Reshaping a minibinder against a bacterial GNAT family N-acetyltransferase

A tryptophan in a surface loop, with a broad ring open to contact, marks this site on a bacterial GNAT family N-acetyltransferase. Other aromatic residues and several arginines share the surface, which faces a 67-residue minibinder. All structures and binding effects here are a model's predictions, plausible estimates that have not been measured.

Target sequence: MAAIEIHPATPERWSDLERLFGPNGANSGCWCMWWRLTRSEWSAARGAGARAMLKRLVKRGAPPPGLLAYVAGDCVGWCALAPRVDYPVLDRSRNLAPVDDAPVWSLTCFFVKRGWRRKGVTAALIAGAIAAAREAGAPMLEAYPWDPHGAKSSGTVFTGLASTFERLGFREVARRAPQRPILRLRL

Starting binder: MSYDITKEGHRVIFLPFADDGTEWEALVLWKNEDGDPEEMIAHFLAPIDDSNVGDYLDKAIEAARHY

A model of the two together, with the target as the first chain:
Amino acid sequence: MAAIEIHPATPERWSDLERLFGPNGANSGCWCMWWRLTRSEWSAARGAGARAMLKRLVKRGAPPPGLLAYVAGDCVGWCALAPRVDYPVLDRSRNLAPVDDAPVWSLTCFFVKRGWRRKGVTAALIAGAIAAAREAGAPMLEAYPWDPHGAKSSGTVFTGLASTFERLGFREVARRAPQRPILRLRL
Amino acid sequence: MSYDITKEGHRVIFLPFADDGTEWEALVLWKNEDGDPEEMIAHFLAPIDDSNVGDYLDKAIEAARHY
């Protein structure tokens, strides 16, 4: 299999991201925006509104709202990466509320094209996010993966799997819900 | 309290999310056959409660049937 290349979601790559998410907007019209929106904003935006919002973030840049994975020129994956302050939904969660006052960048969401799942795309996106966050001067990464807790090889999940992050050096810092640990990597 | 329901081989999880009880986190894990790895096909927030949890479960399973 050709190497997996990771690139920031820049304006010239918008069409690749749009095609990757397709008519379903990744997951039921989410366009990976629900992490960034209040309840009322999300209710109003899902679908075309969320697409327009993500497009504006991509066009604004500084920083890009996420990273794209490519194999042989084909865009096959996405991860959301931004300072935690850009994801107010995390602060609404009893289970994902801040561990402390440390500044972190969050990895909140992954989407991998059907047919490309369980082929290392998520791990490559995490490794690319580590590199991008270091380059941006972020002090620490934080993630909120799914831990199937006793199940083996749960496949591809939108949050990433805890085991994948752990293999890339992330350490657990809280576990308020058994299935949703909070993991960190100091950069 | 949470819900962790398996129906037709698919797993649907509802976890409390907002402290005020107005939002729950829903996760839908699809499985092709027993023994296969799970695949998450939906992840969203919803105002789930005792009166509507069955409706959200039905919608999740319908989505899984068509995945």
């Amino acid at each position: 299999m050709a190497a997996i290349e990771i690139h920031p979601a820049t304006p010239e790559r918008w069409s690749d991201l749009e095609r990757l998410f397709g008519p379903n907007g990744a997951n039921s019209g989410c366009w990976c925006m629900w992490w960034r929106l209040t309840r009322s904003e999300w209710s109003a935006a899902r679908g075309a509104g969320a697409r327009a919002m993500l497009k504006r973030l991509v066009k604004r840049g500084a920083p890009p709202p996420g990273l794209l994975a490519y194999v042989a020129g084909d865009c096959v994956g996405w991860c959301a990466l931004a300072p935690r302050v850009d994801y107010p939904v995390l602060d609404r969660s009893r289970n994902l509320a801040p561990v402390d006052d440390a500044p972190v960048w969050s990895l909140t969401c992954f989407f991998v094209k059907r047919g490309w799942r369980r082929k290392g795309v998520t791990a490559a996106l995490i490794a690319g996010a580590i590199a991008a966050a270091r380059e941006a001067g972020a002090p620490m990464l934080e993630a909120y993966p799914w831990d199937p807790h006793g199940a083996k090889s749960s496949g591809t999940v939108f949050t990433g799997l805890a085991s994948t992050f752990e293999r890339l050096g992330f350490r657990e810092v809280a576990r308020r819900a058994p299935q949703r640990p909070i993991l960190r990597l100091r950069l | 309290m949470s819900y962790d329901i398996t129906k037709e081989g698919h797993r649907v999880i509802f976890l409390p999310f907002a402290d005020d009880g107005t939002e729950w986190e829903a996760l839908v894990l699809w499985k092709n056959e027993d023994g296969d790895p799970e695949e998450m096909i939906a992840h969203f927030l919803a105002p789930i409660d005792d009166s509507n949890v069955g409706d959200y479960l039905d919608k999740a399973i319908e989505a899984a049937r068509h995945y």

That tryptophan is the target's Trp146, and the binder's Ile13 and Leu27 start out against it. Binder Phe17 lies along target Val89, Arg92 and Ser93, while acidic binder residues pair with target arginines. Each variant is compared with the parent, the best design so far. Replacements are always in the binder.

Q: What does Arg11→Phe do in the binder's second strand?

A: It is predicted to weaken binding greatly. Arg11 only grazes target Trp146 and Pro148. An aromatic ring might seem a natural partner for them, yet the variant has no reliable placement on the target. Such light contacts do not explain the loss.

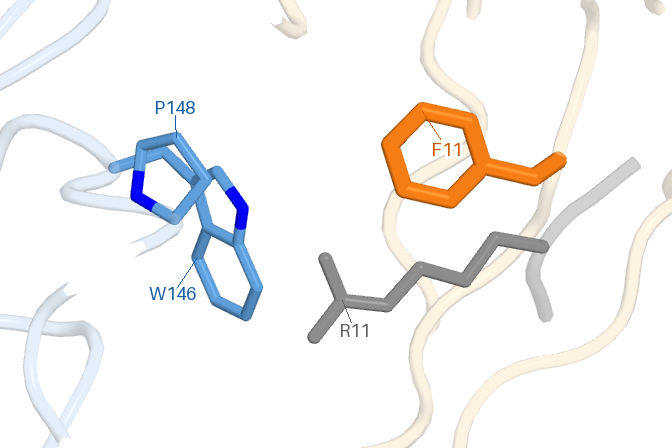
Arg11→Phe near target Trp146 and Pro148, with the old side chain gray, the new one orange and target residues blue. In every panel, a dashed line is a polar contact in that particular model; the text counts only contacts that most of the models share.

Q: What happens when Asp19→Ala, in a loop, is combined with Asn in place of helical His66 (His66→Asn)?

A: Predicted binding is stronger, and this variant becomes the parent. Asp19 forms a salt bridge with target Arg94. Ala19 gives up that charge pairing but still rests on Arg94, and its backbone hydrogen-bonds to the backbone of target Arg92. Binder Phe17 trades its packing on Arg92 for a backbone hydrogen bond to Ser93, and binder His43 reaches target Trp35.

Neither residue at position 66 touches the target steadily. Better backbone pairing may outweigh the lost bridge, but neither replacement can be credited alone.

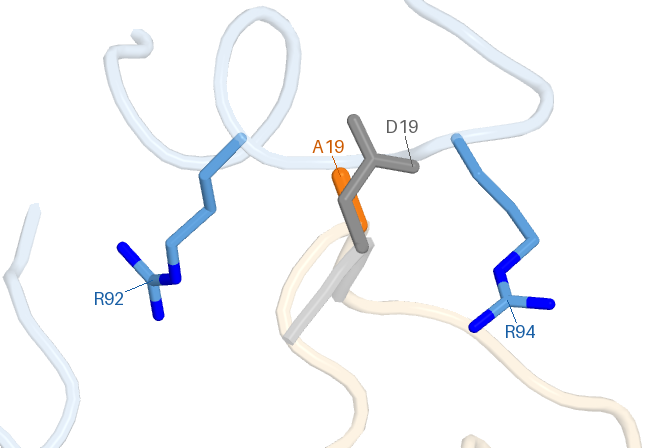
Asp19→Ala beside target Arg92 and Arg94.

Q: How does Ala19→Ile fare together with Glu38→Leu in the fourth strand?

A: The pair brings a large predicted loss, with no dependable pose. In the parent, both positions pair backbone to backbone with the target, Ala19 with Arg92 and Glu38 with Thr156. A branched hydrophobic side chain could disturb either close approach, and the two effects cannot be separated.

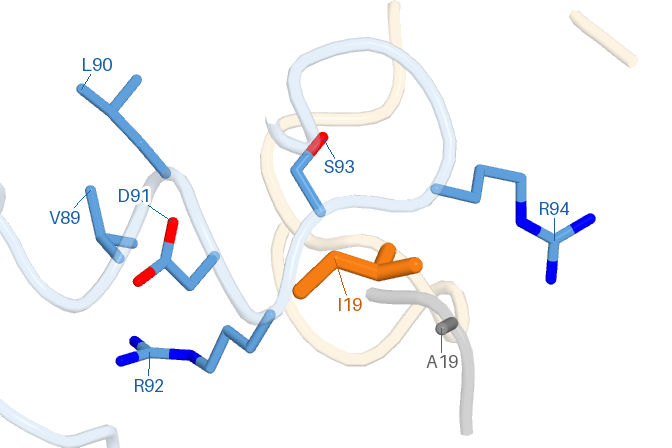
Ala19→Ile laid onto the parent's pose, beside target Val89 through Arg94.

Q: What about two loop replacements, Ala18→Leu and Gly21→Ala?

A: This variant is predicted to bind far more weakly. Ala18 brushes target Arg92, Ser93 and Arg94, whereas Leu18 packs against Arg92. Position 21 has no steady contact either way. Although binder Pro47 now meets target Arg39, the backbone hydrogen bonds from Phe17 to Ser93 and from Ala19 to Arg92 disappear, as does Ala19's packing on Arg94. Added bulk or the loss of glycine's flexibility may distort the loop.

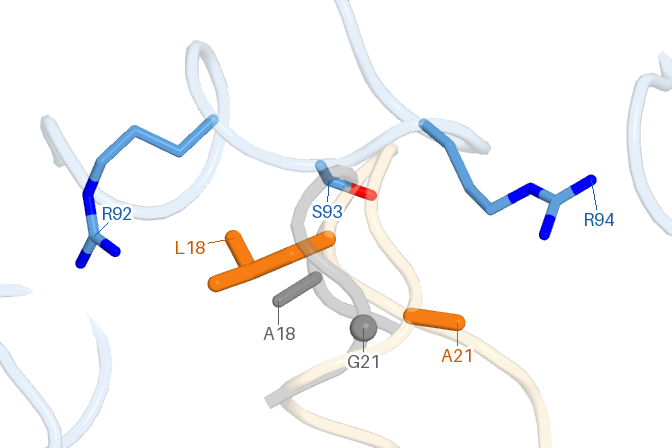
Ala18→Leu and Gly21→Ala, with target Arg92, Ser93 and Arg94.

Q: What follows from Glu23→Phe in a loop and His43→Phe in the fourth strand?

A: They are expected to reduce affinity sharply, and the model cannot place the binder with confidence. Glu23 lies against target Arg39 and forms a salt bridge with Arg92. His43 sits among target Trp34, Trp35 and Phe158, with its backbone bonded to Asn27. Phenylalanine can supply neither glutamate's charge nor histidine's polar ring atoms, so either change could be responsible.

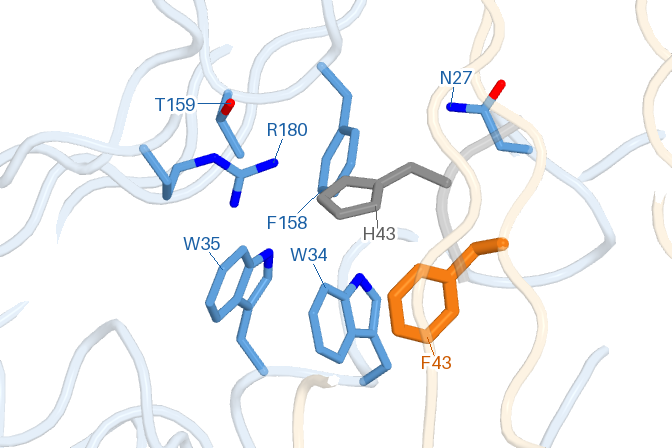
His43→Phe among target Asn27, Trp34, Trp35, Phe158, Thr159 and Arg180.

Q: What does reversing a charge with Arg11→Glu do?

A: Predicted binding is much weaker. Arg11 lightly touches target Trp146, Pro148 and Ala151, while Glu11 holds no steady contact and the binder shifts. Binder Ile13 leaves Trp146, and Pro37 moves there from target Arg118. Binder Glu39 keeps only a packing contact with target Arg117 in place of its salt bridge. Position 11 seems to influence how the whole binder sits.

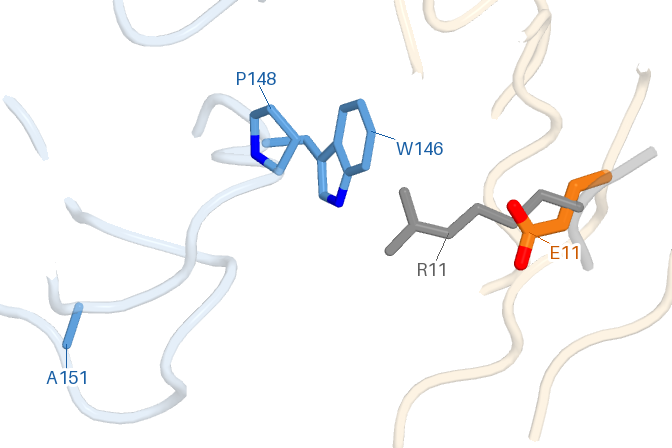
Arg11→Glu near target Trp146, Pro148 and Ala151.

Q: How does Glu25→Leu, in the third strand, affect the design?

A: The result is a large predicted loss, without a trustworthy pose. Glu25 forms a salt bridge with target Arg180. Leucine is of similar size but uncharged, which suggests that this spot needs a partner for the arginine's positive charge.

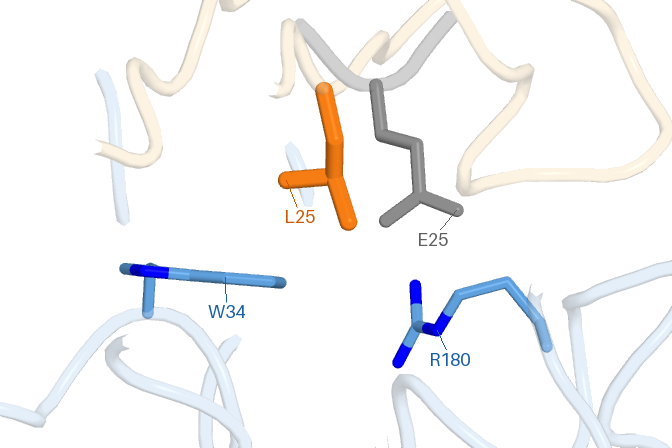
Glu25→Leu laid onto the parent's pose, near target Trp34 and Arg180.

Q: And Leu15→Asn, in the second strand?

A: It is predicted to weaken binding severely, leaving no convincing complex. Leu15 makes only glancing contact with target Trp146, Gln179 and Arg180. Asparagine is more polar and less inclined to form strands, so it may unsettle the sheet or suit the tryptophan poorly.

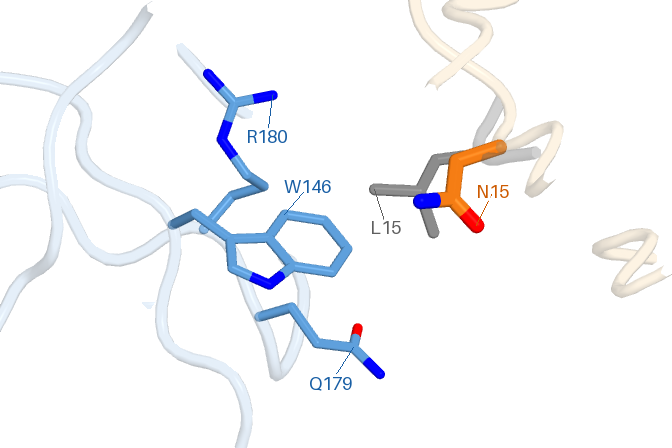
Leu15→Asn near target Trp146, Gln179 and Arg180.

Q: What comes of pairing Ala18→Ile with Glu25→Ser?

A: The pair is expected to reduce affinity greatly, and the pose becomes uncertain. Isoleucine adds bulk where Ala18 skims target Arg92 through Arg94, and serine removes the charge that pairs with target Arg180. Losing that bridge could be enough, as Glu25→Leu suggests, so this says little about Ile18 itself.

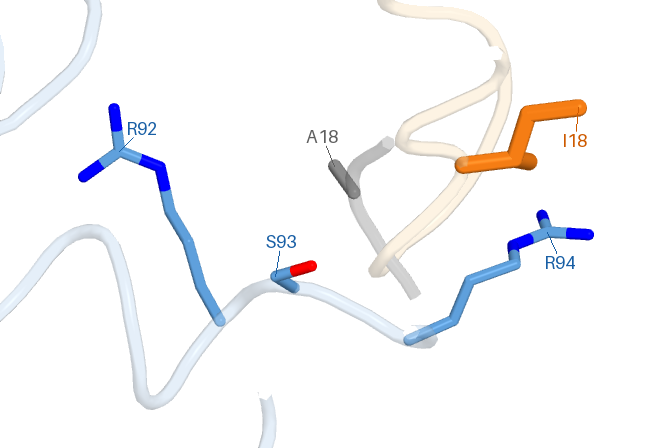
Ala18→Ile laid onto the parent's pose, beside target Arg92, Ser93 and Arg94.

Q: How does a small polar side chain fare, with Arg11→Ser?

A: The variant is predicted to bind much more weakly. Ser11 loses arginine's light touch on target Trp146, Pro148 and Ala151, and the pose moves. Binder Glu38 gains a salt bridge with target Arg118, but Met40 loses its hold on target Thr156 and Val157, and binder Lys59 comes near the like-charged target Arg46. Since aromatic, acidic and small polar residues all fall short here, arginine's long, positive side chain may help position the binder.

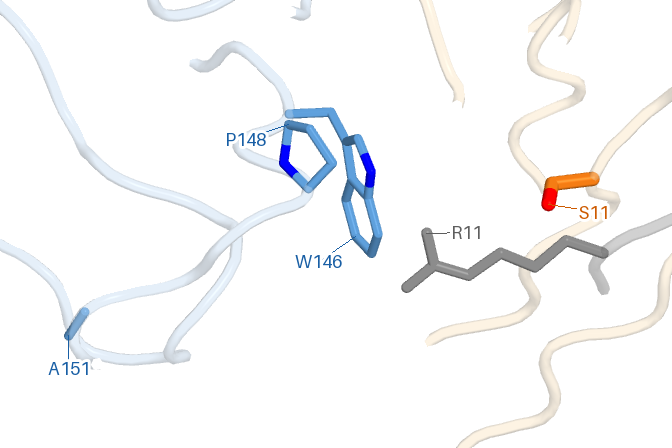
Arg11→Ser near target Trp146, Pro148 and Ala151.

Q: What happens with Glu38→Ala in the fourth strand?

A: It is expected to enhance affinity, and it is carried forward in the new parent. Glu38's backbone bond to target Thr156 goes, and Ala38 has no steady contact. The binder settles differently, with Ile13 against target Pro148 and Leu15 against Trp146 and Gln179. Meanwhile, Phe17 loses its bond to target Ser93, and Ala19 loses its bond to Arg92 and its packing on Arg94. The benefit is probably indirect, arising from closer hydrophobic packing around Trp146.

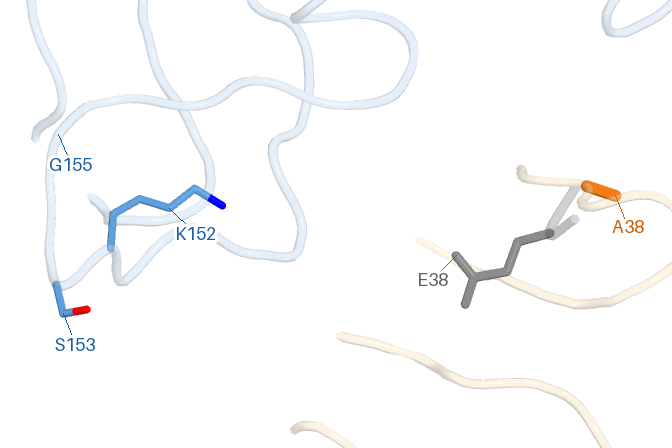
Glu38→Ala near target Lys152, Ser153 and Gly155.

Q: What does Ala19→Tyr do to this parent?

A: It gives a large predicted loss, and no reliable pose emerges. Ala19 now hydrogen-bonds to target Arg94 through its backbone. Tyrosine could in principle stack on an arginine, but its rigid ring may not fit where the two loops run so close.

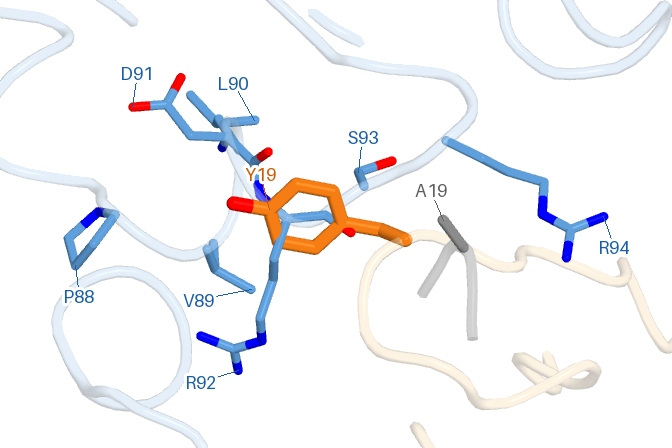
Ala19→Tyr laid onto the parent's pose, beside target Pro88 through Arg94.

Q: What about Leu15→Arg in the second strand?

A: Predicted binding is far weaker, with no settled placement. In this parent, Leu15 nestles against target Trp146, Gln179 and Arg180. Arginine would bring a positive charge next to Arg180. Together with the asparagine result, this points to a need for a hydrophobic side chain.

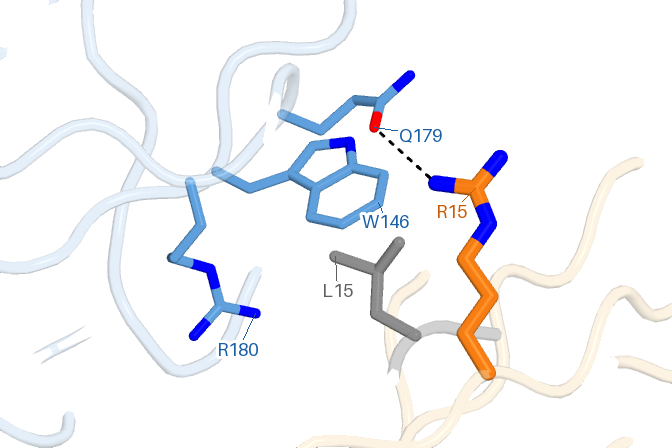
Leu15→Arg near target Trp146, Gln179 and Arg180.

Q: How does Ala18→Asn change things in the loop?

A: It is predicted to strengthen binding, and the variant becomes the parent. Ala18 scarcely reaches target Arg92 and Arg94, whereas Asn18 forms a backbone hydrogen bond to Arg94. Binder Phe17 gains packing on target Trp35, though Glu23 no longer packs on Arg92. Asparagine readily adopts turn conformations, so it may shape this loop in a way that alanine, leucine and isoleucine do not, although the latter two appear only in paired replacements.

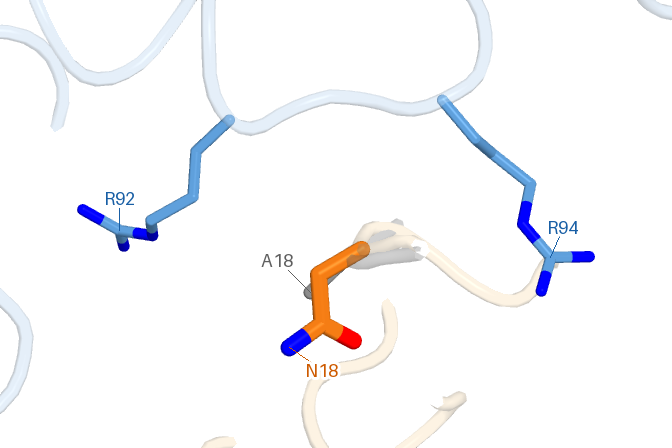
Ala18→Asn beside target Arg92 and Arg94.

Q: What is the effect of Ala26→Asn in the third strand?

A: It is expected to reduce affinity drastically, and the model finds no dependable complex. Ala26 is only just in reach of target Trp146, too little contact to explain the result. Asparagine may disturb the strand that presents Glu25 and Leu27.

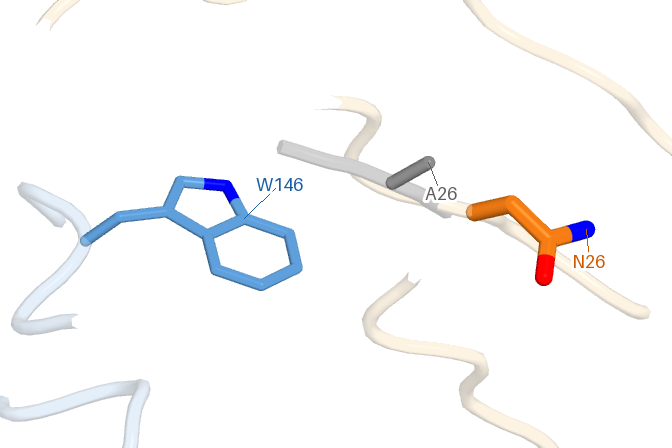
Ala26→Asn laid onto the parent's pose, near target Trp146.

Q: What does an acidic side chain do in the loop, with Ala19→Glu?

A: Predicted binding is essentially unchanged, and the parent stays. Ala19's backbone hydrogen bond to target Arg94 gives way to Glu19 packing against the same residue, with no salt bridge. The exchange appears even, and flexible glutamate seems to fit where tyrosine does not.

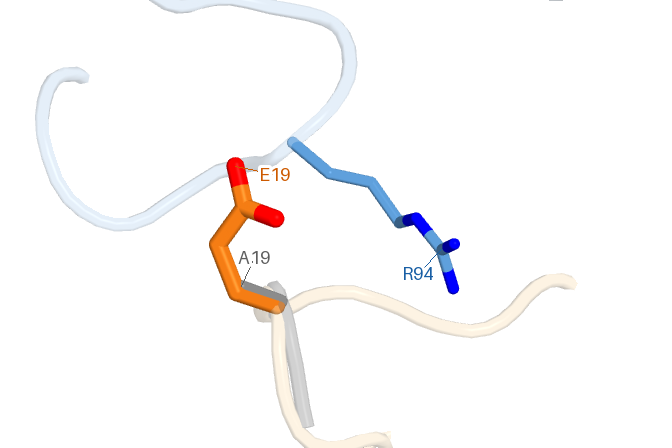
Ala19→Glu beside target Arg94.

The best design overall carries Ala18→Asn, Asp19→Ala, Glu38→Ala and His66→Asn. It is predicted to bind far more tightly than the starting binder, with a confidently modelled interface.

Final binder: MSYDITKEGHRVIFLPFNADGTEWEALVLWKNEDGDPAEMIAHFLAPIDDSNVGDYLDKAIEAARNY

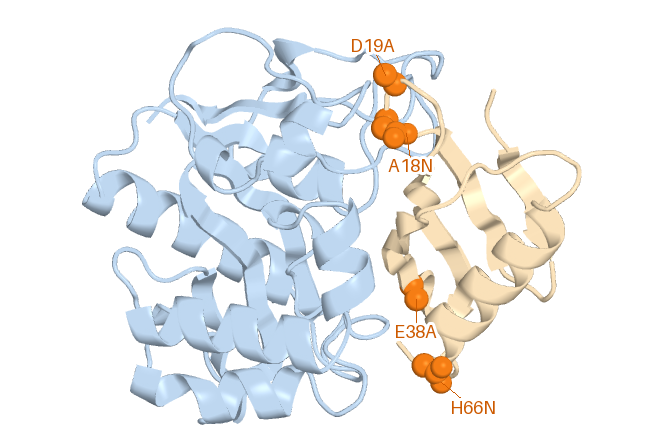
The whole final complex, with the target pale blue, the binder pale orange and side chains that differ from the start shown as orange spheres.

The predictions favor a hydrophobic strand face over target Trp146 and Pro148, supplied by binder Ile13, Leu15 and Leu27. At its edge they favor Arg11, which in the final model hydrogen-bonds to the backbone of Pro148. Acidic side chains suit the nearby arginines, with binder Glu25 pairing with target Arg180 and Glu23 with Arg39 and Arg92.

Along target Arg94, the modelled grip rests largely on the backbone of binder residues 17 to 19. Phe17 packs against target Trp34, Trp35 and Val89, asparagine is preferred at 18, and alanine or glutamate serves at 19. Alanine is also favored at binder positions 26 and 38. Binder His43 and Leu45 cover Trp34, while Asn66 and Tyr67 make backbone hydrogen bonds to target Arg114, though none of these is tested alone.

The predictions argue against replacing Arg11, removing the charge at 25, making 15 polar or charged, and placing asparagine at 26. They also disfavor tyrosine at 19 and, less certainly, bulky aliphatic side chains at 18 or 19.